# Changing a minibinder against replication initiator protein A

The target is replication initiator protein A from Enterococcus, and the sequence used may cover just one domain.

Target sequence: MLKNKFKATDVLAQATFHMPKLLFIKSSKYYSMSAQAKYAYSLLNEYLEEALIEKRIDEKKQVYISYTNQELAILLNVSEEEIEEIKNELEDYDLLTIEFGRIYLKELIATIEDVHSYQYQNSFLIHGQDEV

The starting binder has 77 residues: SEEYGRDLLRQFLRYIKKNPEYAGLSPEAIADLYIRDAADRTGKKLSDAEFNAIYNILMRHIEANGDQVEAVKRAAQ

The predicted pose of the binder on its target:
């Protein structure tokens, strides 16, 4: 039973996917994105390294990924209908565009206000409500 | 595939929203402008045959979704 709970020494050894913290900062324009869109962006961002290894680079040196809705549905563990919704939402937030069957992921943009909000929000999370 | 054409239509509609000065043009003229702009932005060099194939796929989806296209054009004007 105890081996099914995390011990302190095991926490850092986990294999994980990363979600960009900017998606969760209250000041950012991305804060209102759906949980599903944040999940999808984060996983797609992780696949950029594979795309680069496979030399999926256009003539403007832009990296693209080439997954169909069916492949994306498998990779993200969602339905193909949900992939269409995800595409629409990410395009609305200017985080994705699709040109000629190529998926171009766009960088998150942080403002000075986002940096300041991150410091405040991060301090609150570290200290918790027990210290207020 | 239908996904490719659906993606083209979605980008076409976004192109109208981003370029409201084009909203009064015919869908055919806007489709031409969009495909040329997308090719330029990606550095993709389209032969005449490739351009025509993409244009024809997009136009089929525009025609199948005429009410949506006209609504987006009207909203942009």
């Amino acid at each position: 039973m105890l081996k099914n709970k995390f011990k302190a020494t095991d926490v850092l050894a986990q294999a994980t996917f990363h979600m960009p913290k900017l998606l969760f900062i209250k000041s950012s324009k991305y804060y209102s994105m759906s949980a599903q869109a944040k999940y999808a962006y984060s996983l797609l961002n992780e696949y950029l390294e594979e795309a680069l290894i496979e030399k999926r680079i256009d003539e403007k040196k832009q990296v693209y990924i080439s997954y169909t809705n069916q492949e994306l549905a498998i990779l993200l563990n969602v339905s193909e209908e949900e992939i269409e919704e995800i595409k629409n939402e990410l395009e609305d937030y200017d985080l994705l565009t699709i040109e000629f069957g190529r998926i171009y992921l766009k960088e998150l943009i942080a403002t000075i206000e986002d940096v300041h909000s991150y410091q405040y929000q991060n301090s609150f999370l570290i200290h918790g409500q027990d210290e207020v | 595939s239908e996904e490719y054409g659906r993606d083209l239509l979605r980008q076409f509609l976004r192109y109208i929203k981003k370029n409201p000065e084009y909203a009064g043009l015919s869908p055919e003229a806007i489709a031409d402008l969009y495909i040329r702009d997308a090719a330029d932005r990606t550095g993709k060099k389209l032969s005449d045959a490739e351009f025509n194939a993409i244009y024809n796929i997009l136009m089929r989806h525009i025609e199948a979704n005429g009410d949506q296209v006209e609504a987006v054009k009207r909203a942009a004007q």

The target's site combines a largely charged helical surface (N69, E84, K87, N88, E91, D92) with strands and loops that include T97, I98, E99, F100 and Y104. The binder's first helix lies along the charged surface, while its second helix and neighbouring residues gather around target F100.

All structures and binding effects here, however plausible, are computed predictions rather than measurements. Every change is made in the binder.

## 1. Q11M/R41K

What does Q11M/R41K, in the first and second helices, do?

The design outperforms the start in silico, and both changes are kept. Binder Q11 hydrogen-bonds to target E91 and T97 and touches I98, whereas methionine rests against E91 and I98. Binder K41 retains the backbone hydrogen bond to target Q62 but loses the salt bridge to E99. A flexible nonpolar chain may suit the spot beside I98, though neither change is tested alone.

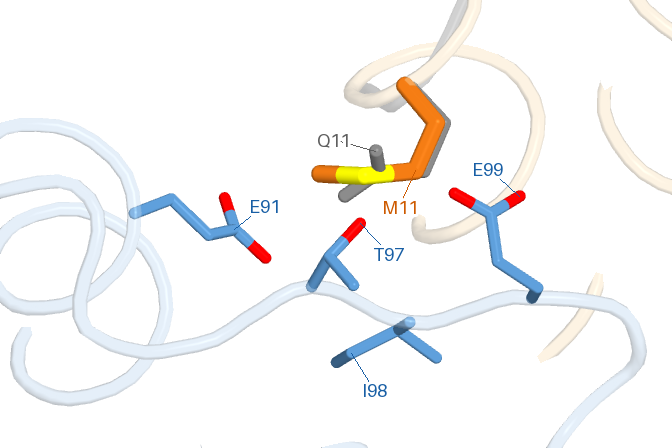
Q11M beside target E91, T97, I98 and E99, with the old side chain gray, the new one orange and target residues blue. Only one of the repeated predictions is pictured each time, with dashes for its possible hydrogen bonds; some don't hold up in repeat predictions, and the text doesn't count them.

## 2. E3H/R10A

How does E3H/R10A fare in the first helix?

In silico it underperforms the best design so far by a wide margin, with no reliable placement on the target. Binder E3 had formed a salt bridge with target K87, and R10 with E84 and E91. Removing these complementary charges together is a likely cause.

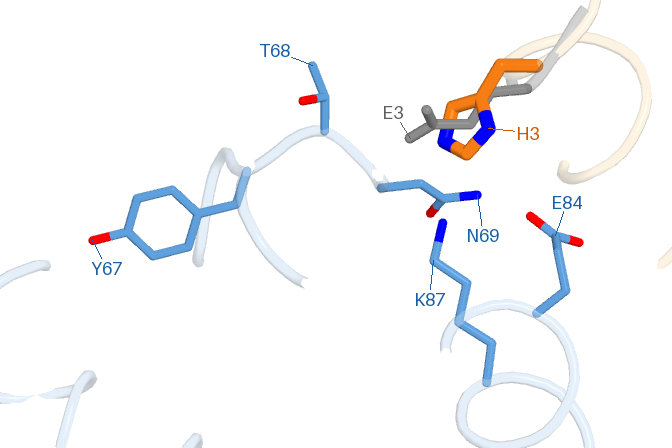
E3H laid onto the earlier pose, near target T68, N69, E84 and K87.

## 3. K73L

What follows from K73L in the fourth helix?

It outperforms the best design so far in silico and is carried forward. Neither side chain makes lasting contact with the target. Elsewhere, binder R10 trades its salt bridge with target E91 for a hydrogen bond to N88, and binder R14 lets go of N88. These shifts do not clearly explain the gain.

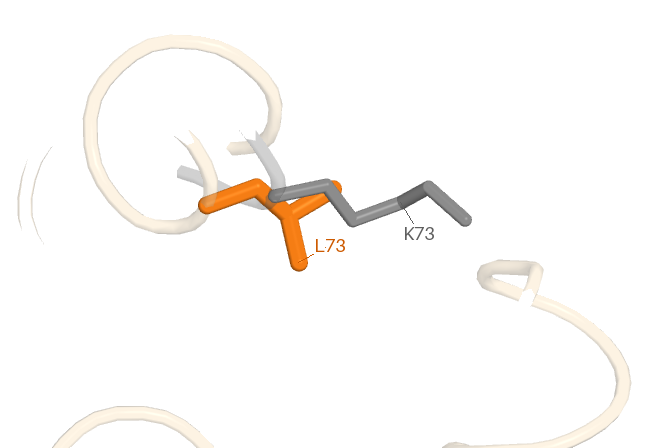
K73L, with no target residue close enough to draw.

## 4. A38V

What is the effect of A38V in the second helix?

The design underperforms in silico, so alanine stays. Valine touches target E99 as well as F100, but neighbouring binder A39 loses contact with F100. The branched side chain may disturb a close fit, and it is also less favorable in a helix.

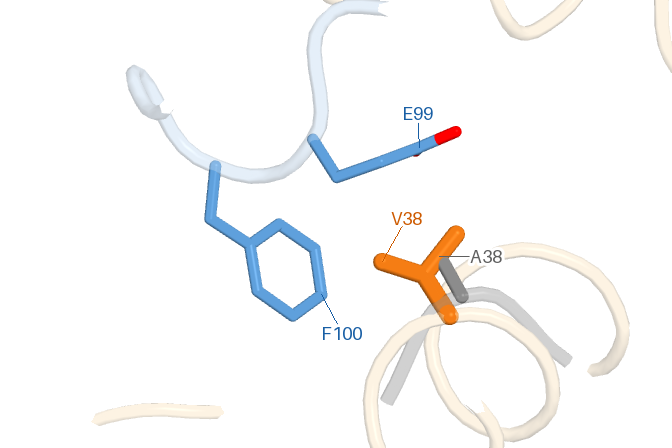
A38V beside target E99 and F100.

## 5. R6E/R10K

How does the first helix take R6E/R10K?

This design badly underperforms in silico, and its position on the target becomes uncertain. Both binder arginines had formed salt bridges with target E84. Glutamate would bring a repelling charge, while lysine stays positive but offers fewer hydrogen-bond donors. Either could contribute.

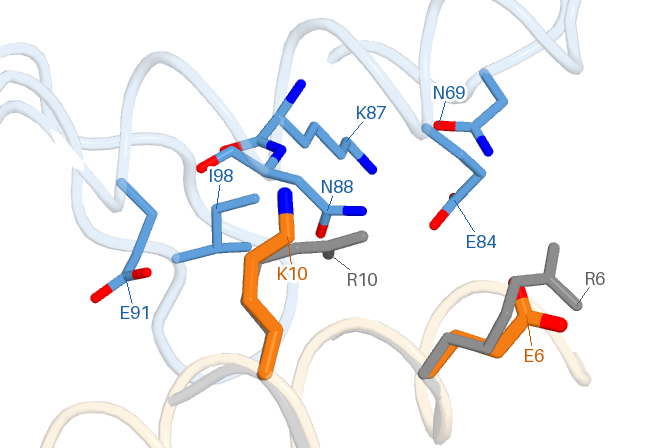
R6E/R10K laid onto the earlier pose, near target E84, K87, N88 and E91.

## 6. T42F

What happens with T42F in the second helix?

It underperforms the best design so far heavily in silico. Phenylalanine still touches target E99 and Y104 and also reaches T97, but the backbone hydrogen bond to target E59 disappears, and binder L46 leaves F100. The large ring probably displaces this end of the helix and the following loop.

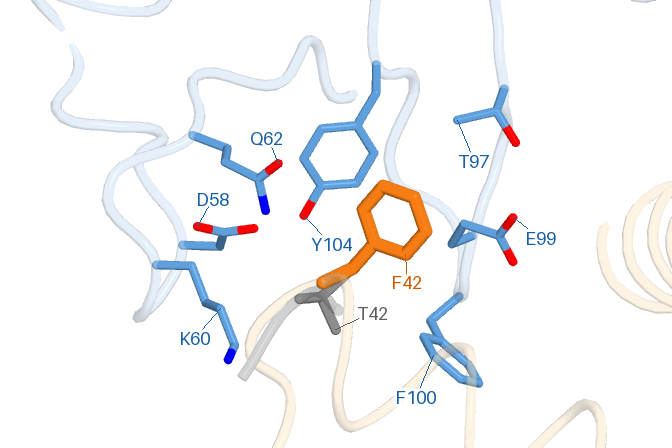
T42F among target K60, Q62, T97, E99, F100 and Y104.

## 7. R6S/G43A

How does R6S/G43A, in the first helix and a loop, compare?

In silico, the pair underperforms sharply. Binder S6 only grazes target E84, losing arginine's salt bridge. Binder A43 presses against target E59 and K60, which glycine scarcely reached, and binder L46 loses F100. The missing charge, a less accommodating loop, or both may be responsible.

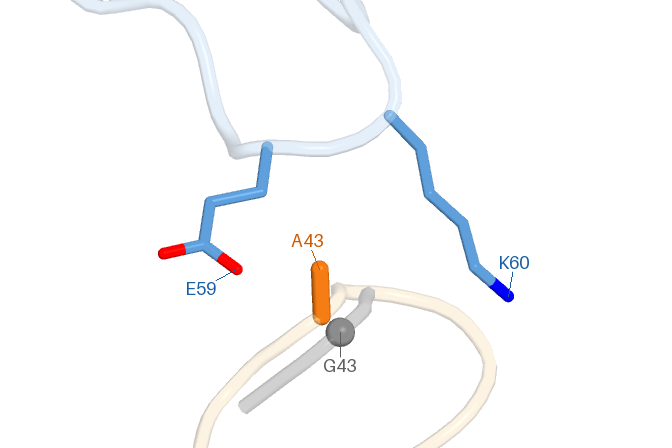
G43A beside target E59 and K60.

## 8. E3A/R10M

What comes of E3A/R10M in the first helix?

The design greatly underperforms in silico, and no dependable bound arrangement emerges. Alanine cannot reproduce binder E3's salt bridge with target K87. Methionine keeps much of R10's length but cannot pair with target E84. As in design 2, lost charges are a plausible cause, but the two changes cannot be separated.

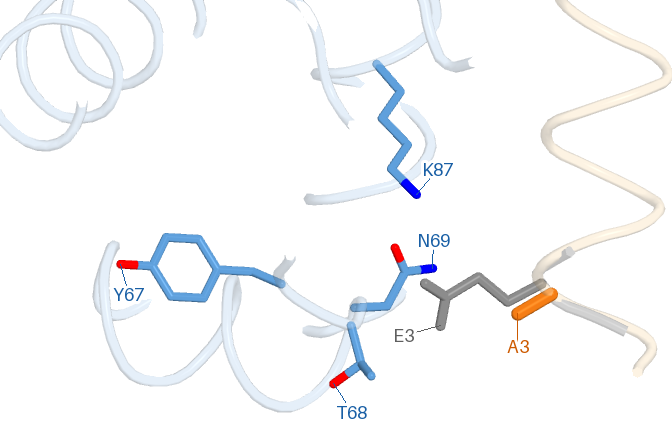
E3A laid onto the earlier pose, near target Y67, T68, N69 and K87.

## 9. M11L/T42R

What does M11L/T42R do across the first two helices?

It underperforms severely in silico, leaving the docking unresolved. Binder M11 had rested on target E91, T97 and I98, where branched leucine may fit differently. Arginine is much longer than binder T42, which sat against target E99 and Y104. Crowding there would agree with design 6, though leucine's share is unknown.

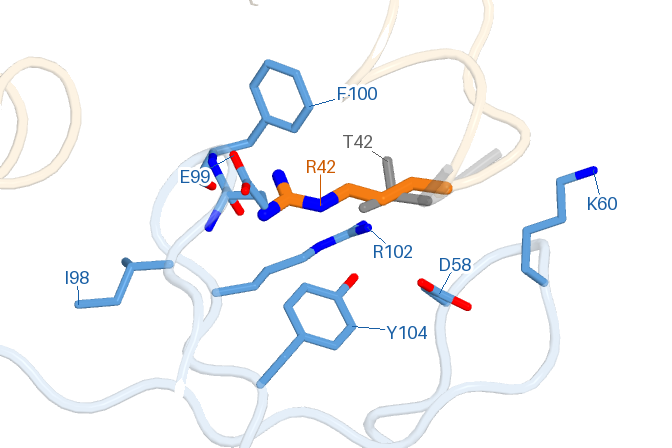
T42R laid onto the earlier pose, near target D58, E99, F100, R102 and Y104.

## 10. E3D/L8A

Where does E3D/L8A, in the first helix, leave the binder?

It outperforms the best design so far in silico, and both changes stay. Binder D3 gives up the salt bridge with target K87 and lies near the like charge of E84, but now hydrogen-bonds to N69's side chain as well as its backbone. Binder R10 regains its salt bridge with target E91. Position 8 has no persistent target contact before or after. Aspartate may fit N69 better, but A8 could also help indirectly.

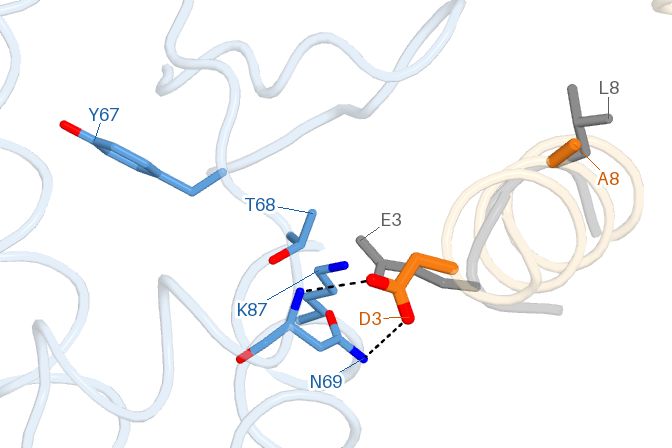
E3D/L8A, with target Y67, T68, N69 and K87.

## 11. R14Y

How does R14Y in the first helix turn out?

Tyrosine underperforms arginine in silico. Binder R14 forms salt bridges with target E91 and D92 and hydrogen-bonds to N88. Tyrosine still touches E91 and finds a hydrogen bond to target D94, but this apparently cannot replace a positive charge on an acidic patch.

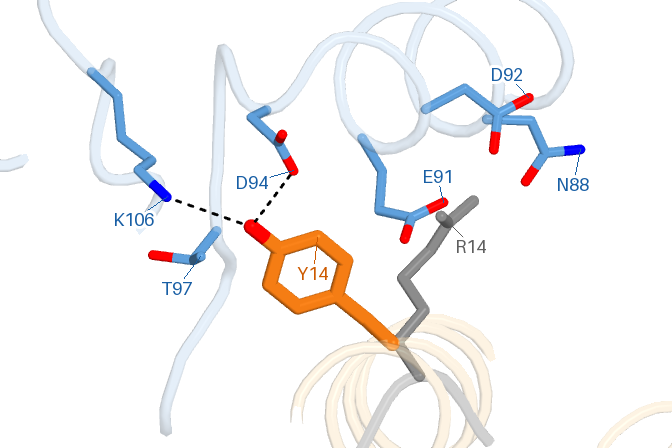
R14Y near target N88, E91, D92 and D94.

## 12. D7A/M11Q

What results from D7A/M11Q in the first helix?

The design underperforms the best so far by a long way in silico. Binder A7 still touches target I98 but loses the salt bridge to K87. Binder Q11 recovers its hydrogen bonds to target E91 and T97 while losing contact with I98. Those bonds seem insufficient to offset the combined losses.

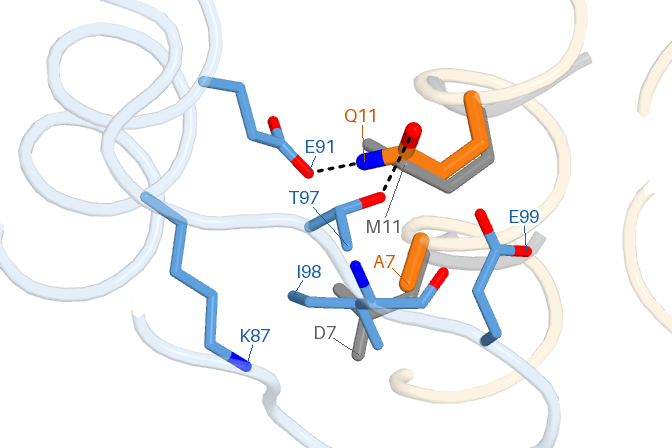
D7A/M11Q near target K87, E91, T97 and I98.

## 13. D3E/R14N

How does D3E/R14N perform in the first helix?

In silico this pair underperforms. Binder E3 recovers the salt bridge with target K87 but loses the hydrogen bond to N69's side chain. Binder N14 merely touches target E91, without arginine's salt bridges or bonds to N88. That loss echoes design 11, although position 3 may also contribute.

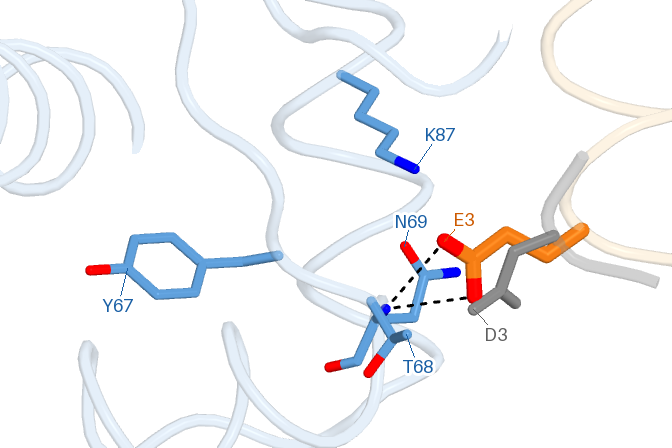
D3E near target Y67, T68, N69 and K87.

## 14. A39F

What about A39F in the second helix?

It underperforms the best design so far in silico. Both side chains touch target F100. With phenylalanine, binder A8 and Y34 also meet F100, while binder Y34 and T42 no longer nestle against target E99. The added bulk appears to rearrange the fit at E99's expense.

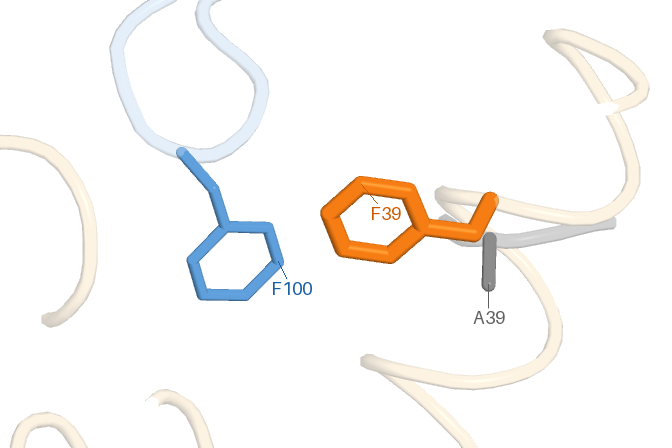
A39F beside target F100.

## 15. R14L/A38N

How does the binder respond to R14L/A38N in its first two helices?

The design underperforms drastically in silico and cannot be placed with confidence. Leucine cannot make binder R14's salt bridges with target E91 and D92. Asparagine puts a larger, polar group where binder A38 met target E99 and F100. Both could hurt, consistent with designs 4 and 11.

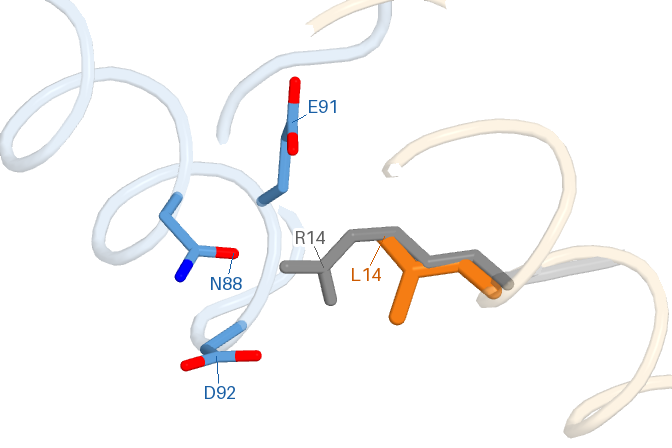
R14L laid onto the earlier pose, near target N88, E91 and D92.

## 16. T42L/I54R

What is the outcome of T42L/I54R in the second and third helices?

In silico it underperforms by a large margin, with no trustworthy model of the complex. Leucine adds bulk where binder T42 met target E99 and Y104. Arginine brings charge where binder I54 made nonpolar contact with target F100. Either might disrupt this region.

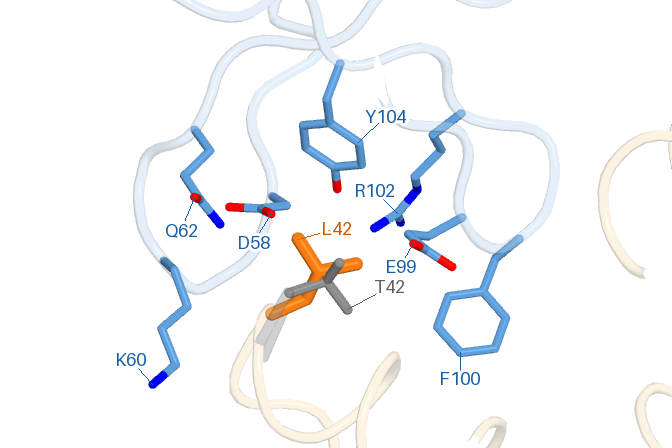
T42L laid onto the earlier pose, near target K60, E99, F100 and Y104.

## 17. D3P

What does D3P do near the start of the first helix?

Proline underperforms aspartate dramatically in silico. It only brushes target N69, and the hydrogen bonds to that residue vanish. This single change suggests that polar bonding here matters, though proline may also alter the backbone.

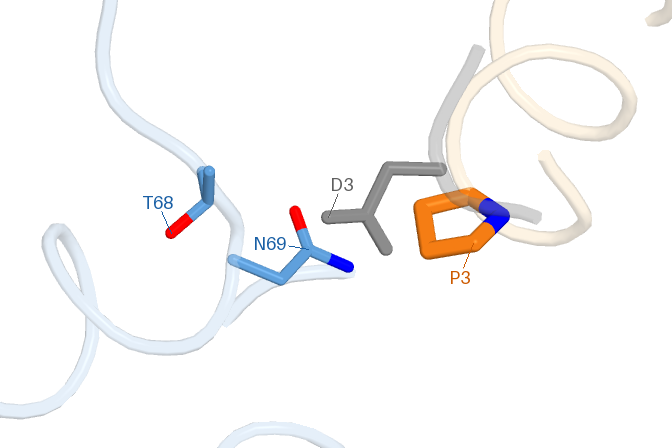
D3P beside target T68 and N69.

## 18. R14N/I54V

How does R14N/I54V, in the first and third helices, fare?

It underperforms strongly in silico, and the binder's placement is unclear. Asparagine removes the charge facing target E91 and D92, while valine shortens a side chain that touched target F100. The drop exceeds that of design 13, hinting that I54 matters, but the two designs also differ at position 3.

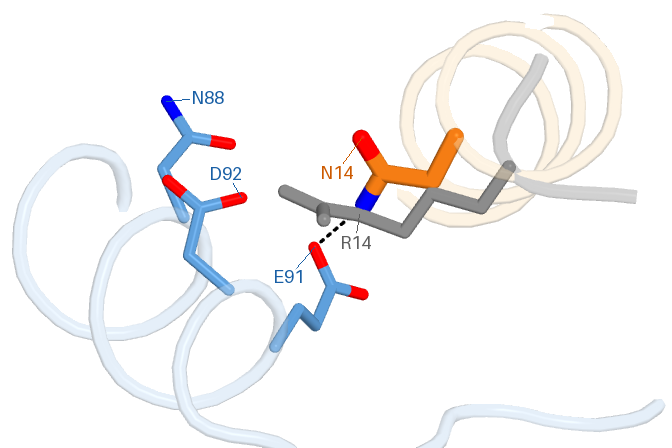
R14N near target N88, E91 and D92.

## The resulting binder

The best overall is design 10, carrying E3D/L8A/Q11M/R41K/K73L. It far outperforms the start in silico, and its interface is predicted with confidence.

Final sequence: SEDYGRDALRMFLRYIKKNPEYAGLSPEAIADLYIRDAADKTGKKLSDAEFNAIYNILMRHIEANGDQVEAVLRAAQ

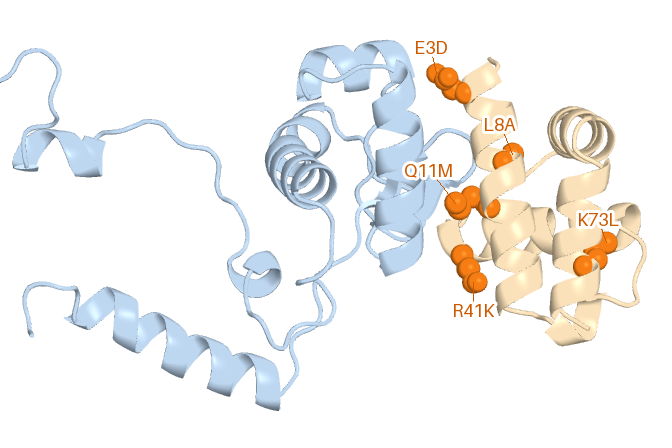
The final complex, with the target pale blue, the binder pale orange and side chains that differ from the start as orange spheres.

## What this target wants

Along the binder's first helix, the predictions favor arginines at 6, 10 and 14 facing target E84, E91 and D92, with binder D7 opposite target K87. They also favor aspartate at 3, hydrogen-bonded to target N69, and methionine at 11 against target I98. Of these, only positions 3 and 14 are changed alone, so the other preferences are less certain.

Around target F100, the predictions favor keeping binder Y4, L46 and I54 as nonpolar contacts, with small alanines at 38 and 39. Compact threonine suits binder position 42, against target E99 and Y104.

They argue against removing or reversing the first helix's interface charges, placing proline at 3, or enlarging 38, 39 or 42. Extra contacts from a bigger side chain need not improve predicted binding, while a change away from the interface, such as K73L, can.